A lysine at the end of a glycine-rich loop was the landmark of this site on a CobQ/CobB/MinD/ParA nucleotide binding domain-containing protein. It began a largely hydrophobic helix, which lay between two target strands in the sequence.

Target sequence: MAKKIMVQGTGSGVGKSIIVAALCRIFTQDGYKVAPFKSQNMALNSYVTADGLEIGRAQAFQAFAARKEPTVEMNPILLKPTSDTGAQVIVRGKPVGNMTAKEYHDYKPKALDLIKDCLPSGP

Starting minibinder, 67 residues: QVDLAHVRRVIIRAAKRLRELLAQSEGVDEIIIVESDPQIPDDGNEPVYRIFFGPADSDEGVWITFN

A model of the two together, with the target as the first chain:
Amino acid sequence: MAKKIMVQGTGSGVGKSIIVAALCRIFTQDGYKVAPFKSQNMALNSYVTADGLEIGRAQAFQAFAARKEPTVEMNPILLKPTSDTGAQVIVRGKPVGNMTAKEYHDYKPKALDLIKDCLPSGP
Amino acid sequence: QVDLAHVRRVIIRAAKRLRELLAQSEGVDEIIIVESDPQIPDDGNEPVYRIFFGPADSDEGVWITFN
Repeated sequence: MAKKIMVQGTGSGVGKSIIVAALCRIFTQDGYKVAPFKSQNMALNSYVTADGLEIGRAQAFQAFAARKEPTVEMNPILLKPTSDTGAQVIVRGKPVGNMTAKEYHDYKPKALDLIKDCLPSGP
Repeated sequence: QVDLAHVRRVIIRAAKRLRELLAQSEGVDEIIIVESDPQIPDDGNEPVYRIFFGPADSDEGVWITFN
């Protein structure tokens, strides 16, 4: 059965992504099947999976730390800023469209519903 | 700006405690390590373990939870 370990930080400089990568490697070395997960990431650049789908580079690095091929289910929402007021929205590796911050705010509950099976924490 | 010595200490201490919790859990063969902010709630889960790692005089730091 699967267990979740959550790493939360109060800011971007606290080392969350590094801690996740290290724990991925440690527990993979301990013999667990390990995968990283981040529901939503914002980045100008992405990692392209073998299937040509985009995820955050931090999650790709974490997947490699867990000795896994990166998959879009590891980072199902990626926002790529296109201006100071808008971003390209990518859901499960496929572009949905460009949205302003307000448009994305209204869309976000739907995007989260579409990705809920990417994290098997269900009931 | 990341204090790597602090981050390394967090990793070592968290890994030790998490290994103890995993050993107490039956049938665990898969671990998902979530880099999260609170914008995606997991419904209804109370953490079995939650610890804060950060400077004593700051609210900045890392929470690690195990459900």

Every structure and every effect on binding described here came from computation, not experiment.

In the starting design, the binder's first strand, E30 to S36, paired with the target on both sides, along M1 to V7 and K33 to F37. The binder's helix laid V7, V10, I11, A15, L18 and L22 against the target helix, and binder R19 formed a salt bridge with target D30. A script chose the edits and made each variant from the best design so far, called the template.

Following V34I, V48A and F53Y, the complex showed improved predicted binding, and this variant became the template. In the first strand, binder I34 kept valine's backbone bonds and its contacts with target M6 and F37, while also reaching K4 and P120. In the second strand, A48 gained backbone bonding to target T10, and Y53 settled against target K3. The larger residue at 34 plausibly filled its space better, but the pose shifted and no edit was tested alone.

Predicted binding after L4M and D37N remained comparable, so the template stayed. The longer M4 in the binder helix rested on target I18, which leucine had only grazed. Removing the charge at loop position 37 exchanged a salt bridge with target K38 for a hydrogen bond to the backbone of target Q40. These small gains and losses may have offset each other.

I apologize for interrupting the sequence here; each variant needs its figure directly after it, so the figure for the first variant and then the second follow.

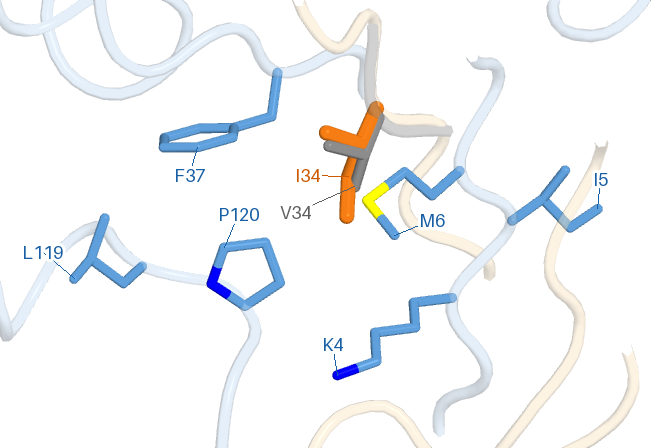
Binder V34I among target K4, M6, F37 and P120, with the old side chain gray, the new one orange and target residues blue. Throughout, dashed lines are the polar contacts of just the one model drawn; only those that persist from model to model count as bonds in the text.



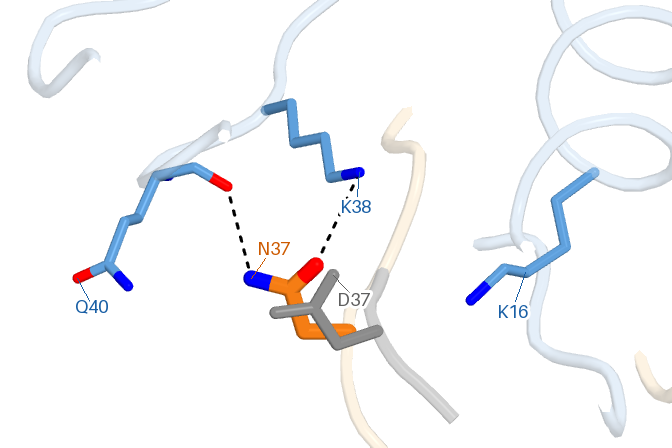
Binder D37N beside target K16, K38 and Q40.

Modelled binding with I31Y, F52T and P55D worsened greatly. Binder I31 had nestled against target I5, F27 and Y32 while pairing with K33 and A35. Tyrosine lay by target A2 and K33 and paired with K3 instead, suggesting that it did not fit the hydrophobic pocket. T52 also lost phenylalanine's hold on target K4 and M6, so either strand could have been responsible. Position 55 stayed marginal.

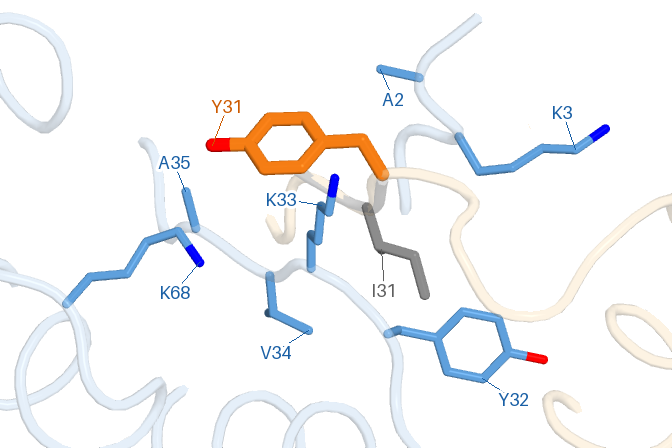
Binder I31Y with target A2, K3, Y32 and K33.

For Q24E and I33V, predicted affinity showed no real departure from the template, which was retained. Helix position 24 made no lasting contact in either form. In the first strand, V33 kept the backbone pairing and still touched target V20 and C24, but no longer reached target I5, L23 or V34. A smaller branched side chain apparently sufficed.

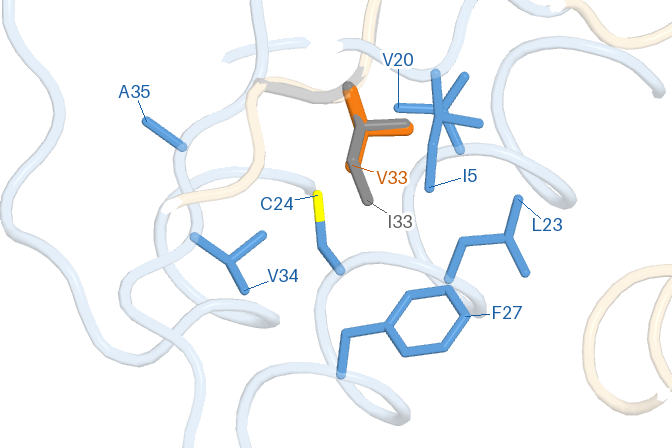
Binder I33V among target I5, V20, L23 and C24.

The model suggested that I31Q, I51L and G54Y left affinity far lower than before. Polar Q31 left the pocket formed by target I5, F27 and Y32, and the pose moved. In the binder's second strand, L51 lost target V7 and Y54 lost glycine's backbone bond to target K4. The cost of burying an amide was one plausible cause, and the added bulk at 54 another.

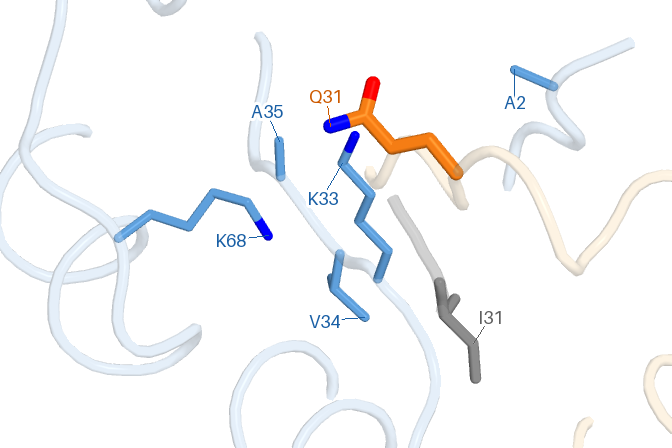
Binder I31Q near target A2, K33 and A35, with the old binder laid onto the new pose.

The predicted consequence of S25D and G54W was weakened binding. Both sites actually gained contacts: loop residue D25 formed a salt bridge with target K3, and W54 kept its backbone bond while covering target K4, M6 and P123. Elsewhere, binder E30 lost its bond to target M1 and binder I33 drew away from target I5. The contacts did not clearly explain the decline.

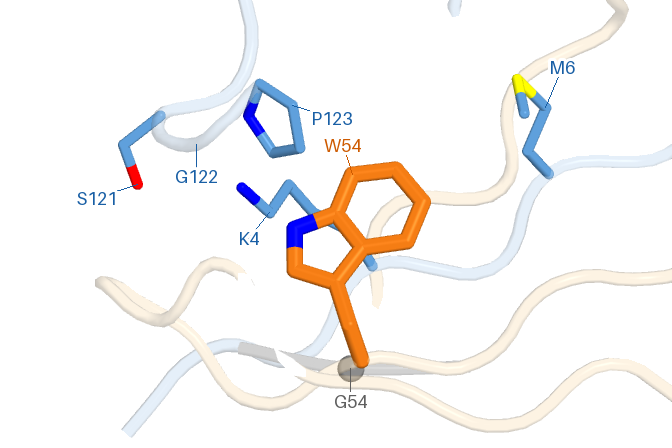
Binder G54W against target K4, M6 and P123.

Following V2Y and V28F, the complex showed essentially unchanged computed binding, and neither edit was kept. Both loop residues spread further, Y2 adding target G15 and I18, and F28 adding target A2. However, binder G27, D29 and E30 lost backbone bonds to the target, which may have cancelled any benefit from the rings.

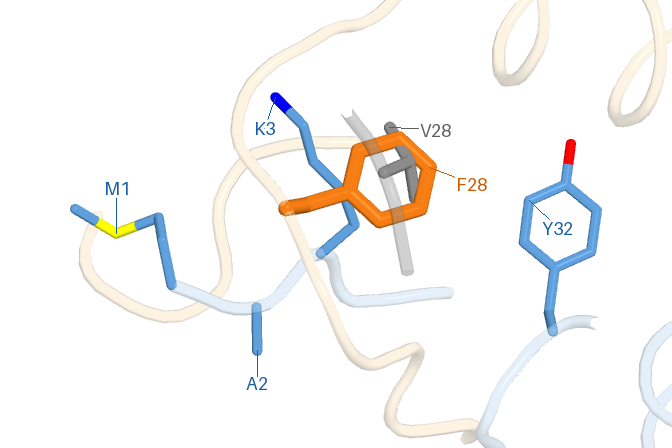
Binder V28F beside target M1, A2, K3 and Y32.

Predicted binding after E30K, I33F and D57L deteriorated sharply. The pose changed, and positions 30 and 33 both lost all steady contact with the target, backbone pairing included. Loop position 57 had been peripheral already. Phenylalanine may have been too large for the space by target V20 and C24, although the charge reversal near target K33 could also have contributed.

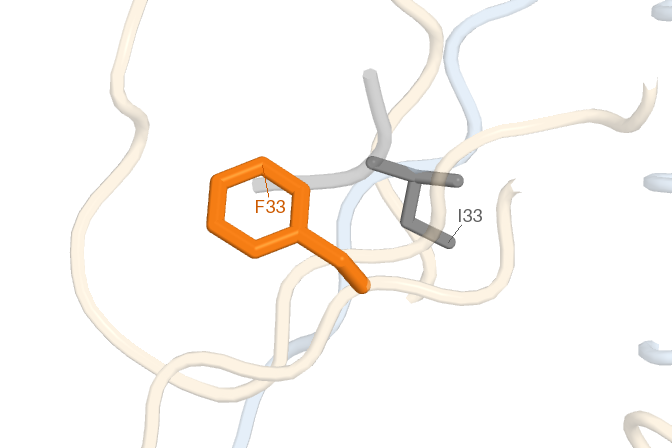
Binder I33F, with the old binder laid onto the new pose and no target residue close enough to be drawn.

With E30L, Y53R and D59E, modelled binding worsened severely. Binder L30 retained glutamate's contacts, but R53 gave up tyrosine's contact with target K3, and E59 lost the loop's salt bridge to target K4 as the pose shifted. Removing an acid and adding an arginine probably suited this lysine-rich stretch poorly, though the individual effects were not separated.

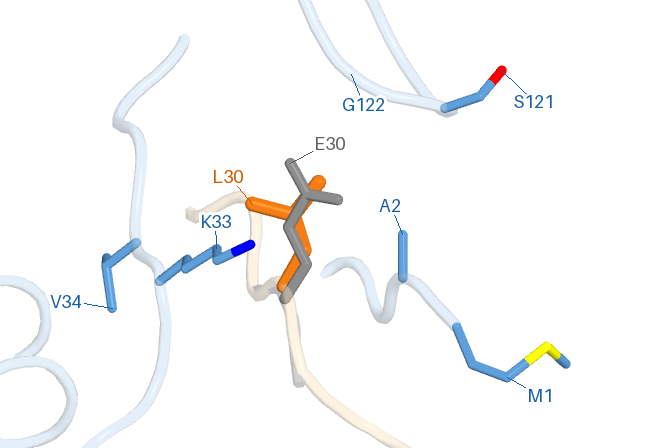
Binder E30L beside target M1, A2 and K33.

Computed affinity for G27N and I51L stayed level with that of the template, which was kept. Loop residue N27 preserved the backbone bond to target M1, and L51 met target V7 as isoleucine had. This tolerance suggested that the earlier large loss involving I51L owed more to I31Q or G54Y.

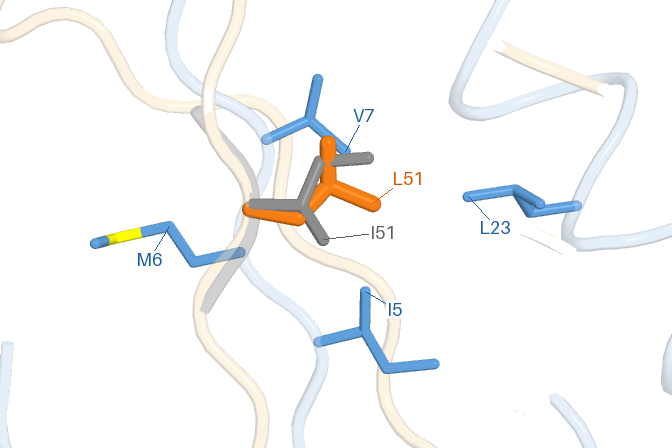
Binder I51L near target I5, M6, V7 and L23.

The model suggested that D29P and Q39R left affinity about where it was, and the template stood. Proline, which has no backbone amide hydrogen, lost the bonds to target M1 and K33 and leaned on K3 and Y32 instead. Binder position 39 moved from target Q8 to T10. Both loops seemed able to trade contacts at little cost.

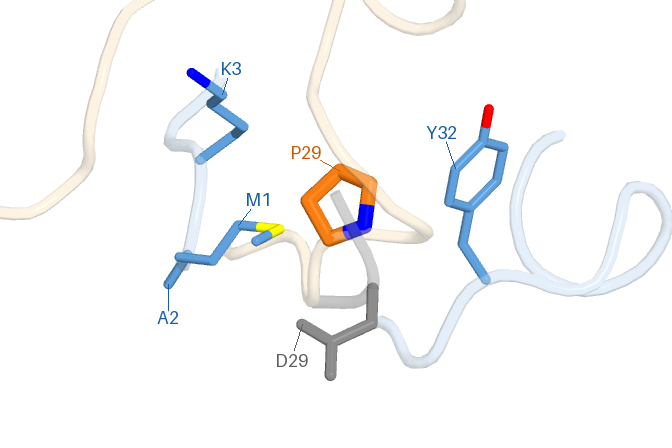
Binder D29P with target M1, A2, K3 and Y32.

The expected consequence of Q39N, F52R and Y53Q was greatly weakened binding. Binder F52 and Y53 had covered target K3, K4 and M6. In the altered pose, R52 lay by target Q8, Q53 bonded to target Q8 and V14, and the backbone of N39 reached target K108. The second strand had slid along its partner, suggesting that its aromatic pair helped hold the original register.

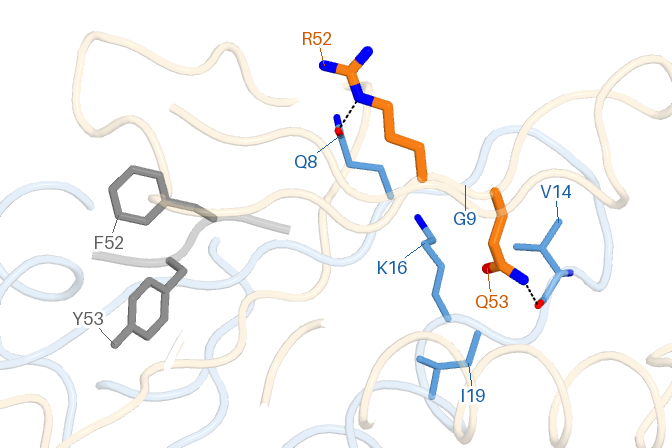
Binder Y53Q and F52R near target Q8, G9 and V14, with the old binder laid onto the new pose.

Following I31V, E35L and P38D, the complex showed much the same predicted binding, leaving the template in place. V31 lost target F27 but kept I5, Y32 and the strand pairing. L35 preserved glutamate's packing while giving up hydrogen bonds to target S17, Q59 and Q62 and the salt bridge to K38. Those polar bonds may have barely repaid the cost of taking a charge out of water. Loop residue D38 only brushed the target.

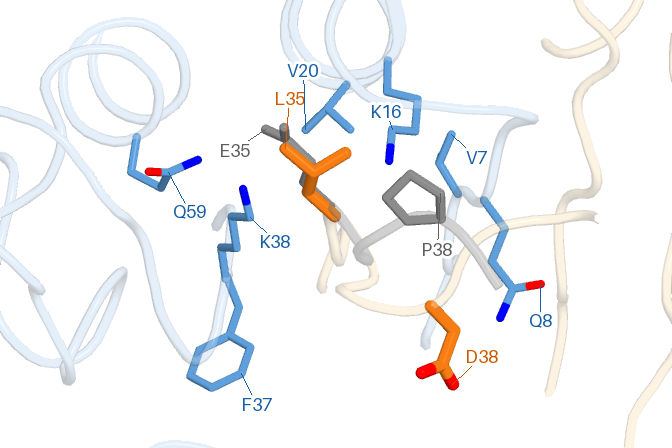
Binder E35L and P38D among target Q8, K16, V20, K38 and Q59.

Modelled binding after E30R and I34S deteriorated. R30 kept the old contacts, though it put a positive charge beside target K33. S34 held its backbone pairing and still touched target F37, but lost K4, M6 and P120, and the pose shifted. The missing hydrophobic bulk was a likely contributor that could not be separated from the charge reversal.

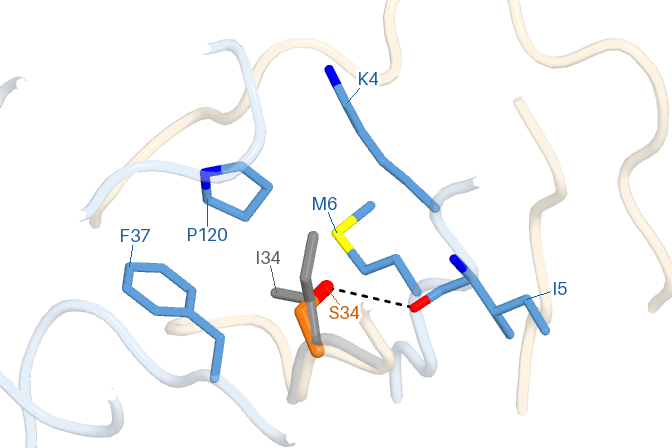
Binder I34S among target K4, I5, M6, F37 and P120.

Predicted binding with I11T and R50K held, and the template was unchanged. In the binder helix, T11 only skimmed target I19 and A22, where isoleucine had sat firmly, so that contact appeared dispensable. K50 kept the second strand's bond to target Q8, as might be expected of a bond made through the backbone.

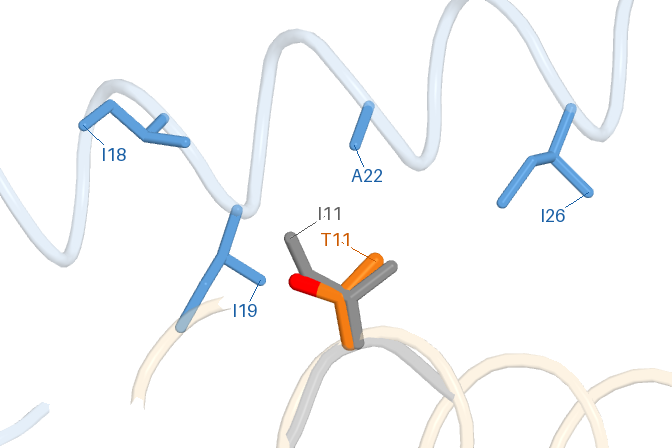
Binder I11T facing target I18, I19, A22 and I26.

For L18V, L22F and I34K, computed affinity showed a steep decline from the template. In the binder helix, the shorter V18 lost target L23, and F22 exchanged target F27 for K3. K34 kept its pairing but placed a charged side chain against nonpolar target M6, F37 and P120. Either that mismatch or the reshaped helix face could have driven the accompanying change of pose.

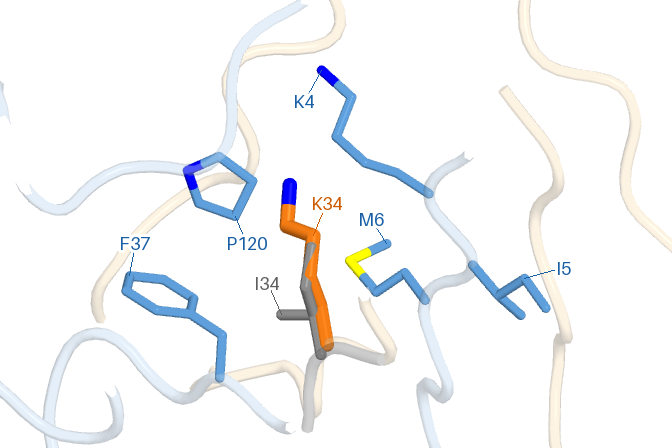
Binder I34K among target K4, M6, F37 and P120.

The model suggested that I33V and P38V left affinity higher than before, and this variant became the template. V33 again sat against target V20 and C24, while V38 moved from target T10 and G11 to Q8. In the same loop, binder D37 gained a salt bridge to target K16, the landmark lysine, and binder Q39 reached target G11. Since I33V had been neutral alongside Q24E, replacing the rigid proline was the likelier source of the gain, though P38V was never tested alone.

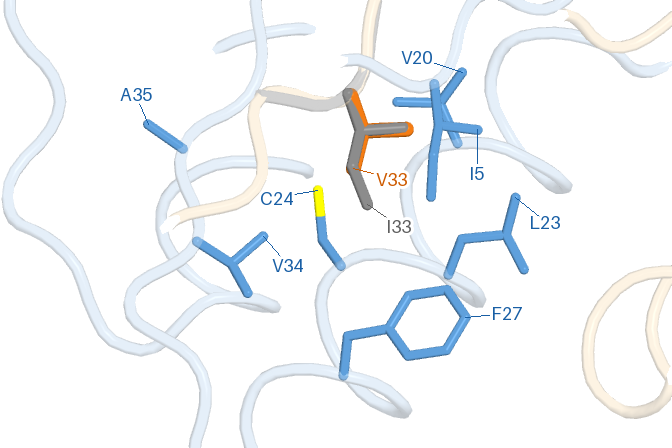
Binder I33V with target V20, L23, C24 and A35.

The predicted consequence of D29M and E35T was preserved binding, and neither edit was carried forward. M29 kept the backbone pairing with target M1 and K33. T35 retained its backbone bond to target F37 and still touched K38, but lost glutamate's polar network. A new salt bridge between binder E30 and target K33 may have partly compensated.

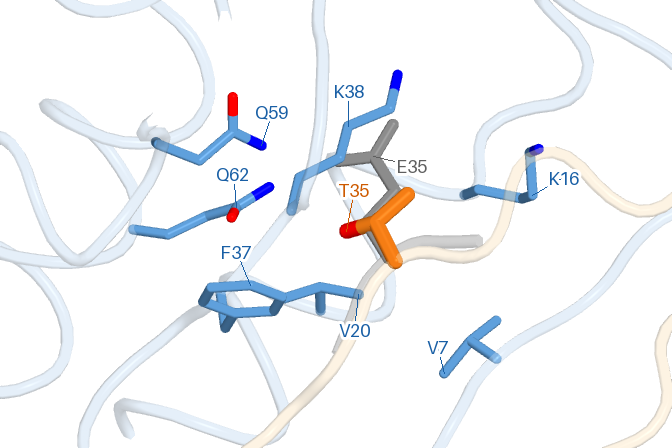
Binder E35T near target K16, F37, K38, Q59 and Q62.

The best design overall carried I33V, V34I, P38V, V48A and F53Y, and was predicted to bind far better than the start, with a confidently modelled interface.

Final sequence: QVDLAHVRRVIIRAAKRLRELLAQSEGVDEIIVIESDVQIPDDGNEPAYRIFYGPADSDEGVWITFN

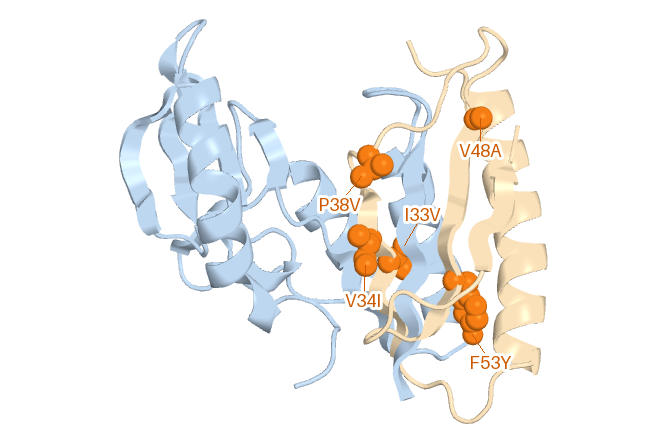
The final complex, with the target pale blue, the binder pale orange and side chains that differ from the start as orange spheres.

The predictions favored a binder that completed the target's sheet, pairing through binder positions 30 to 36 and 48 to 54. They favored branched hydrophobic side chains in the first strand: isoleucine or valine at 31 and 33, and isoleucine at 34. The best design also kept aromatics at 52 and 53, glycine at 54, and leucines at 18 and 22 against the target helix. Its acids at 30, 37 and 59 lay near target lysines, and valine replaced proline at 38. Binder positions 11, 27, 29 and 35 tolerated the changes tried, even when contacts disappeared.

The predictions disfavored aromatics at binder positions 31, 33 and 54, polar or charged residues at 31 and 34, and loss of the rings at 52 and 53 or the acid at 30. Each of these warnings came from combined edits, so none was established alone. Extra contacts at the edges were not enough to raise predicted affinity, and the largest predicted losses came with disturbed strand pairing or a shifted pose.